# Substitutions in a nanobody against a Vibrio DUF4832 protein

The starting design was a 113-residue nanobody (VHH), modelled against a DUF4832 domain-containing protein from Vibrio, possibly a single domain of it.

Target: MAQIGYRLRVDTLVHPAELTPGATMTVQALLVNEGNAPPYQHHYLAYRLVNEDEETAFFNVSTADVMRWLPGEHATSSSFTLPETIPTGHYYLELALVDRHAEAEVNLANEGLQASGWYRLSDVTIR

Starting nanobody: QVQLQESGGGLVQPGGSLRLSCAASGTTLRTSMVGWYRQAPGKERELVASINNNGFTIYAESVEGRFTISRDNVKNTLYLQMNSLKPEDTAMYYCRDFNPNSWGQGTQVTVSS

Predicted structure:
């Protein structure tokens, strides 16, 4: 059976490929609700950077609340300052919809789902 | 090295108020994602209030309208103002900095007649 309700997919994700410790990372995400209804609960678009050892070096929750996002496109822009102490190296950029407890409990329609409930959608290099 | 020190817990009657503080050193709370967790007896630790680097706040449904998270960037201190306290708010309360991931030692809040 096809899904009933909302179905959110990250269509476009724009961010710097390379950053330095302490820099501001601006992420532009275009999401598409491919369903036939909006979400009715608060869930927030959240971002994290995870190194190749699966350690989280950066986490933040954006102001993008998907509640009442009607079918169609929803553009977001979020800016985060990276810690000055973030180790240099390669990181996966992962996204999730988190609840009010910052828990990733809602699926996106993207591939790249990790056991954590986060979606590994891109990467960045910190040098 | 990041250190987080909570204070302000105590015993209070239902309907009362407390203000928790979390003094931070070795990190700058202004540019971080920070929050308050609680763990009641027999329950898992849960995030009840958070504030992101832009000042956006999120509250658990159980505390919304009663609790207020705030950050004093001059004192590098995170606060939780808890009003209209209920027995179910009884828990150990922890301050957390998400970037880098750090926890305080906790402060006990007990709401009892």
């Amino acid at each position: 059976m096809a899904q009933i309700g909302y179905r959110l997919r990250v269509d476009t994700l724009v961010h710097p490929a390379e950053l330095t410790p302490g820099a501001t990372m601006t992420v532009q995400a275009l999401l598409v609700n491919e369903g036939n209804a909006p979400p009715y609960q608060h869930h927030y678009l959240a971002y994290r950077l995870v190194n190749e050892d699966e350690e989280t070096a950066f986490f933040n929750v954006s102001t993008a609340d998907v509640m009442r996002w009607l079918p169609g496109e929803h553009a977001t822009s979020s800016s985060f300052t990276l810690p000055e102490t973030i180790p240099t190296g390669h990181y996966y950029l992962e996204l999730a919809l988190v609840d009010r407890h910052a828990e990733a409990e809602v699926n996106l329609a993207n591939e790249g789902l990790q056991a954590s409930g986060w979606y590994r959608l891109s990467d960045v290099t910190i040098r | 090295q990041v250190q987080l020190q909570e204070s302000g817990g105590g015993l209070v009657q239902p309907g009362g108020s407390l203000r928790l503080s979390c003094a931070a050193s070795g990190t700058t709370l202004r540019t971080s994602m920070v929050g308050w967790y609680r763990q009641a007896p027999g329950k898992e630790r849960e995030l009840v209030a958070s504030i992101n680097n832009n000042g956006f706040t999120i509250y658990a449904e159980s505390v919304e309208g009663r609790f207020t998270i705030s950050r004093d960037n001059v004192k590098n201190t995170l606060y939780l103002q808890m009003n209209s306290l209920k027995p179910e708010d009884t828990a150990m309360y922890y301050c957390r900095d998400f970037n880098p991931n750090s926890w305080g030692q906790g402060t006990q809040v007990t709401v009892s007649s």

Numbering is sequential along each chain, without an antibody scheme, and residues are the nanobody's unless assigned to the target. All structures and binding effects here were computed, and only experiments could confirm them.

The nanobody lay across a target strand, with CDR1 Met33 against target Phe59, Asn60 and Val61. In CDR3, Phe98 met target Phe59, while Asn99 touched target Phe58 and hydrogen-bonded to the backbone of target Phe59. CDR2 reached from this strand to target Tyr44 and the neighbouring loops. In the framework, Leu47 held target His101, and Glu64 formed a salt bridge with target Arg100.

## 1. Positions 53 and 56

The first design changed asparagine 53 to serine and phenylalanine 56 to methionine, both in CDR2. Asn53 had hydrogen-bonded to target Asn60, and Phe56 had rested against target Tyr44, Ser62 and Thr63.

Predicted binding improved, making this the running best. Ser53 kept the bond with a shorter side chain, while Met56 retained only target Thr63. These contacts do not explain the gain.

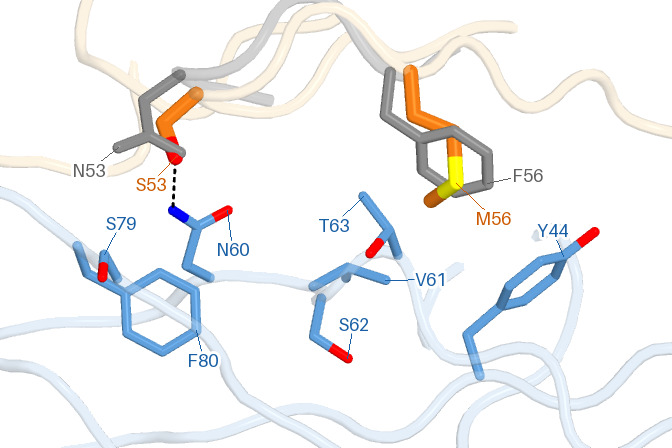
Ser53 and Met56 near target Tyr44, Asn60 and Thr63, with old side chains gray, new ones orange and target residues blue. Dashes in these pictures mark polar contacts in a single prediction; a bond that most other predictions lack is treated as absent in the text.

## 2. Positions 33 and 58

Methionine 33, on the target strand, was changed to alanine, and CDR2 isoleucine 58, against target Tyr44 and Arg100, to valine.

Predicted binding fell sharply, and no reliable pose emerged. Both substitutions shortened hydrophobic side chains, which may have left gaps in the interface.

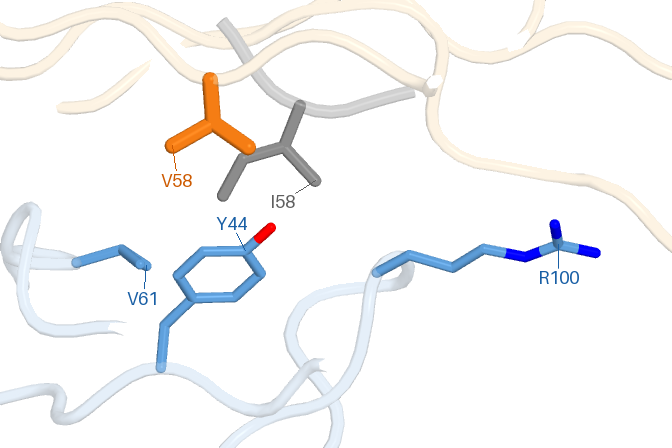
Isoleucine 58 to valine, with target Tyr44, Val61 and Arg100.

## 3. Positions 58 and 59

This design took isoleucine 58 to phenylalanine and tyrosine 59 to lysine. Both CDR2 residues had contacted target Arg100, Tyr59 through a backbone hydrogen bond.

The result was a large reduction in predicted binding, with the nanobody's placement uncertain. A rigid ring may have fitted poorly at 58, or lysine may have brought an unfavorable positive charge near the target arginine.

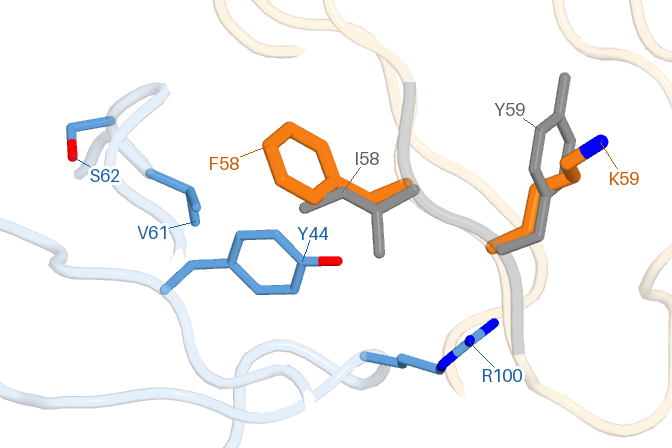
Phe58 and Lys59 laid onto the earlier design's pose, near target Tyr44 and Arg100.

## 4. Positions 52 and 58

Asparagine 52 to phenylalanine was paired with isoleucine 58 to tyrosine. Asn52, in CDR2, had hydrogen-bonded to the backbone of target Val61, and Ile58 had touched target Tyr44 and Arg100.

Predicted binding was greatly reduced, and the complex could not be modelled with confidence. Phenylalanine's side chain cannot replace that bond, and the added rings may have crowded the site.

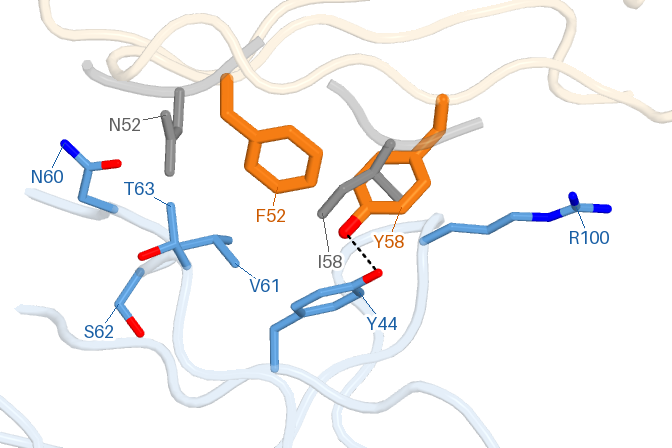
Phe52 and Tyr58, with target Tyr44, Val61 and Arg100.

## 5. Positions 52 and 59

Here the substitutions were asparagine 52 to serine and tyrosine 59 to phenylalanine. The old residues had bonded to target Val61 and Arg100, respectively.

Despite the modest chemical changes, predicted binding dropped steeply, leaving no dependable pose. Serine may have been too short to reach the target backbone, although loss of the tyrosine hydroxyl could also have mattered.

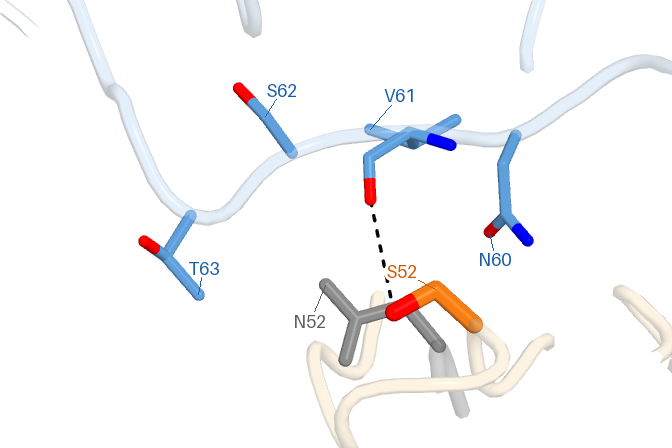
Asparagine 52 to serine, beside target Asn60, Val61 and Ser62.

## 6. Positions 53 and 54

Within CDR2, serine 53 was changed to glutamate and asparagine 54 to tyrosine. Ser53 had bonded to target Asn60, whereas Asn54 had only grazed target Thr63 and Ser79.

Predicted binding was much reduced. Glu53 kept the bond, and Tyr54 lay against target Thr63 and Phe80 while bonding to the backbone of target Ser79. Asn52 also gained target Asn60, and Ile58 target His101 and Ala102. However, Met33 lost target Val61 and Leu47 lost target His101, suggesting that the larger side chains shifted the nanobody at the expense of established contacts.

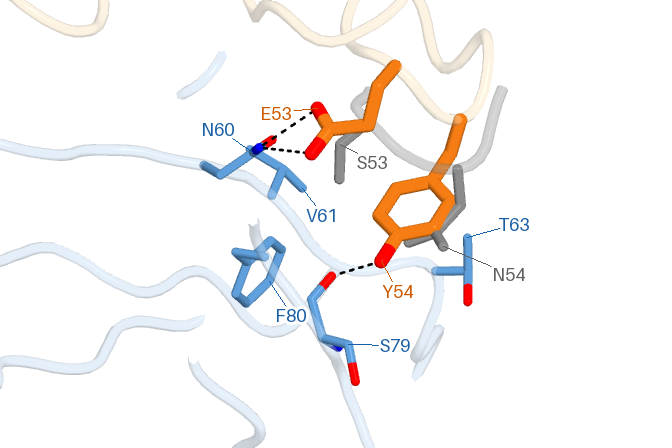
Glu53 and Tyr54, with target Asn60, Thr63, Ser79 and Phe80.

## 7. Positions 52 and 98

Asparagine 52, the partner of the target Val61 backbone, was changed to arginine, and phenylalanine 98, against target Phe59, to asparagine.

A large loss of predicted binding followed, with no well-defined pose. Arginine may have been too long for the site, and a small amide at 98 gave up the contact between aromatic residues.

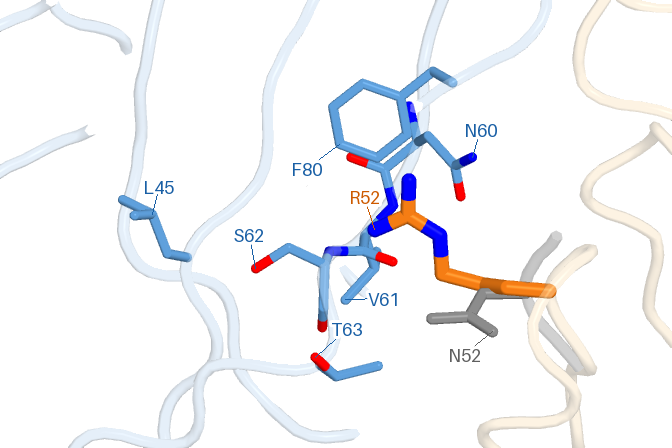
Arg52 laid onto the earlier design's pose, near target Asn60, Val61 and Thr63.

## 8. Positions 53 and 98

Serine 53 to threonine accompanied phenylalanine 98 to leucine. The old residues had contacted target Asn60 and Phe59, respectively.

This pair greatly reduced predicted binding and left the pose unresolved. Threonine retains a hydroxyl but adds a possibly awkward branch, while leucine remains hydrophobic but lacks a flat ring. Either could have been responsible.

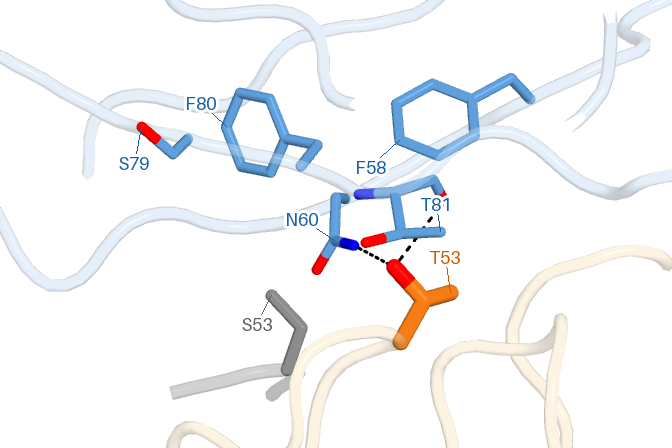
Serine 53 to threonine, with target Asn60, Ser79 and Thr81.

## 9. Positions 31 and 98

The substitutions were threonine 31 to tryptophan and phenylalanine 98 to tryptophan. In the running best, CDR1 Thr31 only brushed target Thr81, and Phe98 lay against target Phe59.

Predicted binding was far weaker. Trp31 nevertheless packed against target Thr81, and Trp98 still met target Phe59. The contacts offer no explanation, though the bulkier rings may have fitted less well.

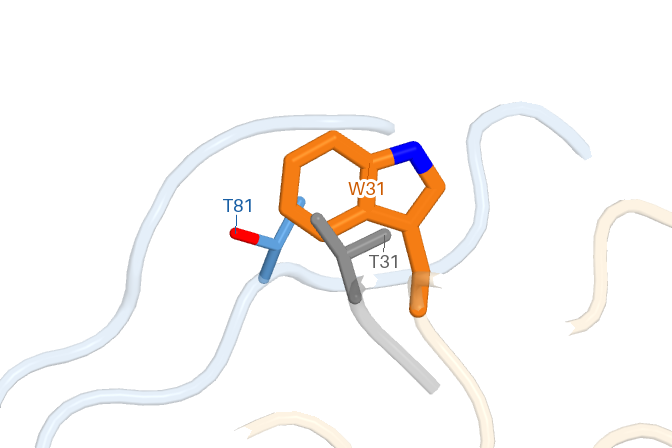
Threonine 31 to tryptophan, beside target Thr81.

## 10. Positions 33 and 98

This design combined methionine 33 to leucine with phenylalanine 98 to methionine. Both old residues had touched target Phe59, with Met33 extending to target Asn60 and Val61.

Predicted binding declined heavily, and no trustworthy pose was obtained. Both replacements were hydrophobic, so this patch probably required a particular shape as well as nonpolar character.

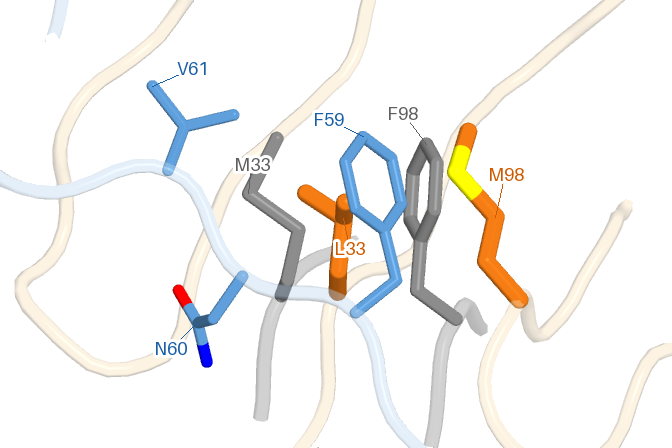
Leu33 and Met98, with target Phe59, Asn60 and Val61.

## 11. Positions 33 and 56

Methionine 33 to tyrosine was combined with a return of methionine 56 to phenylalanine. Met33 had covered target Phe59, Asn60 and Val61, and Met56 had touched target Thr63.

The design improved predicted binding and became the running best. Tyr33 covered the same stretch, perhaps more fully with its broad ring. Phe56 kept target Thr63 and regained target Tyr44. Aromatic packing at either position could have produced the gain.

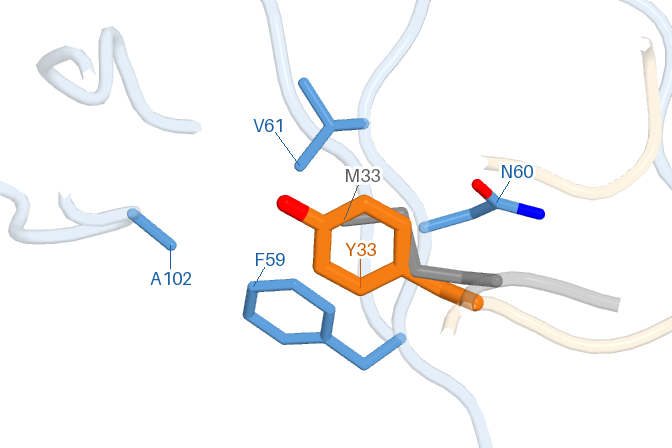
Methionine 33 to tyrosine, with target Phe59, Asn60, Val61 and Ala102.

## 12. Positions 31 and 100

Threonine 31, in marginal contact with target Thr81, was changed to valine, and CDR3 proline 100, which had no consistent target contact, to threonine.

Predicted binding improved, and both substitutions passed into the running best. Val31 packed against target Thr81, while Thr100 still lacked a steady partner. Elsewhere, Asn54 bonded to the backbone of target Ser79, Phe98 reached target Ala102, and Asn99 reached target Pro83. Replacing a hydroxyl with a methyl at 31 may have tightened packing, or removing proline may have let CDR3 settle closer.

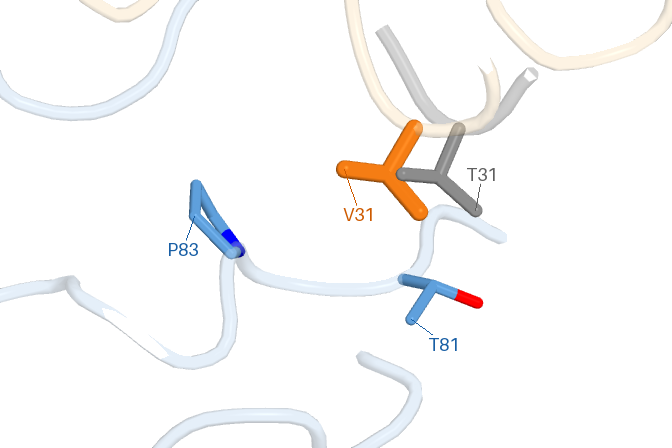
Threonine 31 to valine, with target Thr81 and Pro83.

## 13. Positions 59 and 98

Next came tyrosine 59 to tryptophan and phenylalanine 98 to proline. Tyr59 had made its backbone bond to target Arg100, and Phe98 had touched target Phe59 and Ala102.

Predicted binding was severely reduced, with no credible placement of the nanobody. Proline removed the aromatic ring and may have distorted CDR3, while tryptophan's bulk may have disturbed CDR2.

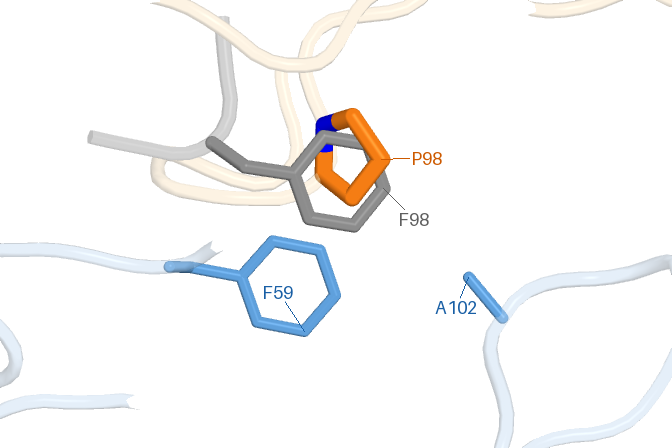
Phenylalanine 98 to proline, with target Phe59 and Ala102.

## 14. Positions 52 and 54

Asparagine 52 was changed to valine and asparagine 54 to aspartate. They had hydrogen-bonded to the backbones of target Val61 and Ser79, respectively.

The reduction in predicted binding was large. Val52 touched target Val61 without bonding, and Asp54 only skimmed target Thr63. Neither new side chain ordinarily donates a hydrogen bond, which suggests that the asparagine amides had suited these backbone sites.

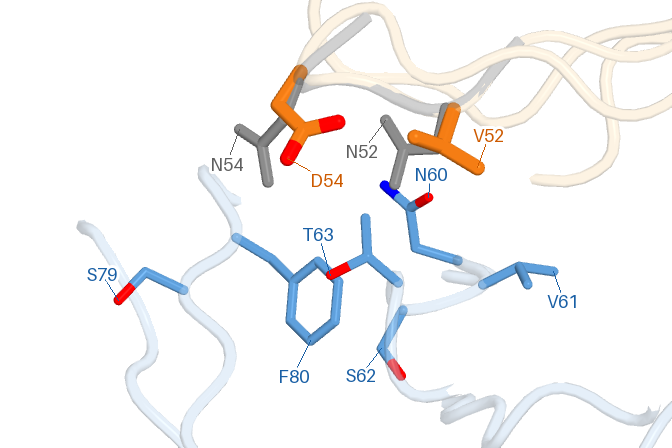
Val52 and Asp54, with target Val61, Thr63 and Ser79.

## 15. Positions 31 and 98

Reversion of valine 31 to threonine was paired with phenylalanine 98 to leucine. Val31 had rested on target Thr81, and Phe98 on target Phe59 and Ala102.

Predicted binding fell far below that of the running best. Thr31 still touched target Thr81, but Leu98 kept only target Phe59, and Asn99 lost target Pro83. Asn52 and Ile58 picked up packing against target Val61. Looser seating of CDR3 was a plausible cause, though the reversion may have contributed.

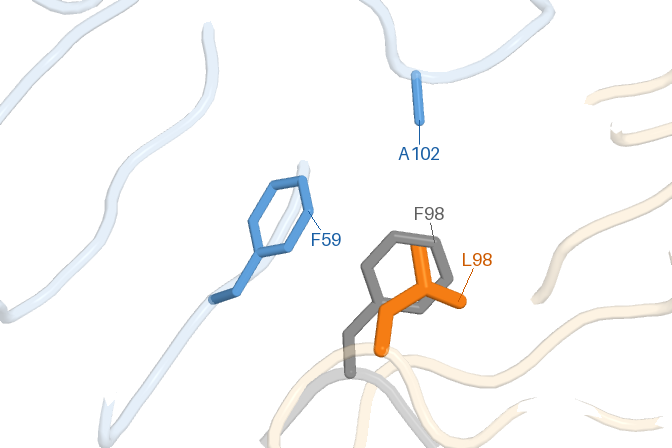
Phenylalanine 98 to leucine, with target Phe59 and Ala102.

## 16. Positions 53 and 59

This design returned serine 53 to asparagine and changed tyrosine 59 to serine. The old residues had bonded to target Asn60 and Arg100, respectively.

Predicted binding was reduced. Ser59 preserved the backbone bond, which therefore did not require tyrosine. Asn53 switched to the backbone of target Ser79, Asn54 lost its bond there, and Leu47 lost a contact with target Ala102. The longer side chain at 53 may have displaced its neighbour, but the missing ring at 59 could also have played a part.

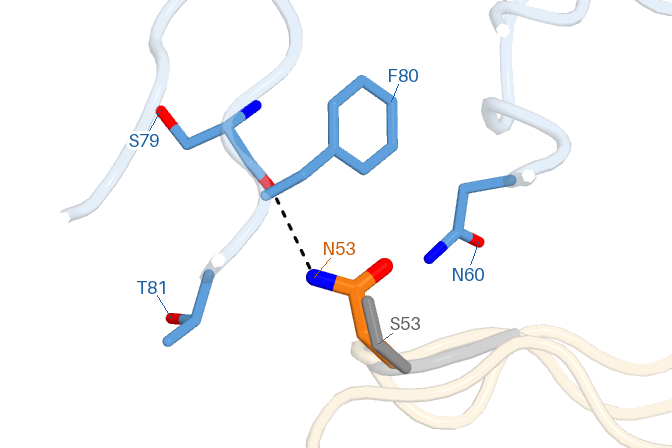
Serine 53 to asparagine, with target Asn60 and Ser79.

## 17. Positions 52 and 56

Asparagine 52, bonded to the backbone of target Val61, was changed to tryptophan, and phenylalanine 56, against target Tyr44 and Thr63, to asparagine.

Predicted binding dropped markedly, and no convincing pose remained. The pair put bulk at a polar site and removed a packing ring, and either could have unseated CDR2.

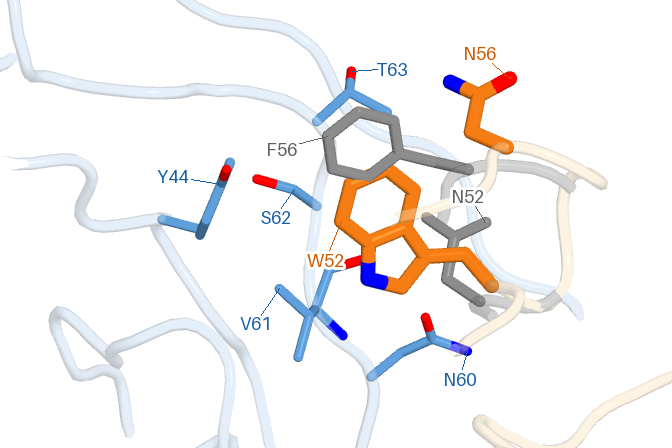
Trp52 and Asn56, with target Tyr44, Val61 and Thr63.

## The resulting design and the target's preferences

Design 12 was the best overall, with a confidently modelled interface and predicted binding greatly improved over the start. It carried Val31, Tyr33, Ser53 and Thr100, with Phe56 restored.

Final nanobody: QVQLQESGGGLVQPGGSLRLSCAASGTTLRVSYVGWYRQAPGKERELVASINSNGFTIYAESVEGRFTISRDNVKNTLYLQMNSLKPEDTAMYYCRDFNTNSWGQGTQVTVSS

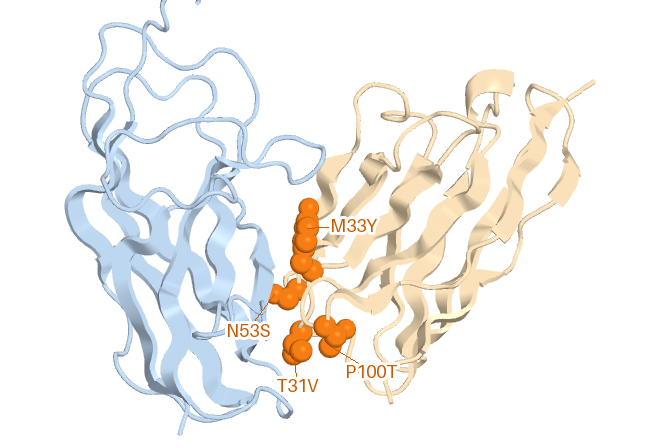
The whole final complex, with the target pale blue, the nanobody pale orange and side chains differing from the start as orange spheres.

Because substitutions came in pairs, preferences at single positions remain inferences. The predictions favored aromatic cover for the target strand, with Tyr33 over target Phe59 to Val61 and Phe98 against target Phe59 and Ala102. They also favored compact polar side chains: Asn52, Asn54 and Asn99 for the backbones of target Val61, Ser79 and Phe59, respectively, and Ser53 for target Asn60.

Around this core, the favored arrangement placed a small hydrophobic Val31 on target Thr81, and Phe56 and Ile58 on target Tyr44. The target loop from Arg100 to Ala102 was held by Leu47, Ile58, the Tyr59 backbone, Glu61 and the Glu64 salt bridge, although the framework positions were never varied.

Every design that replaced Asn52, Ile58, Tyr59 or Phe98 had reduced predicted binding. The predictions therefore favored keeping those residues, and avoiding short or branched aliphatic side chains at 33, bulk at 31, and bulk or negative charge at 53 and 54.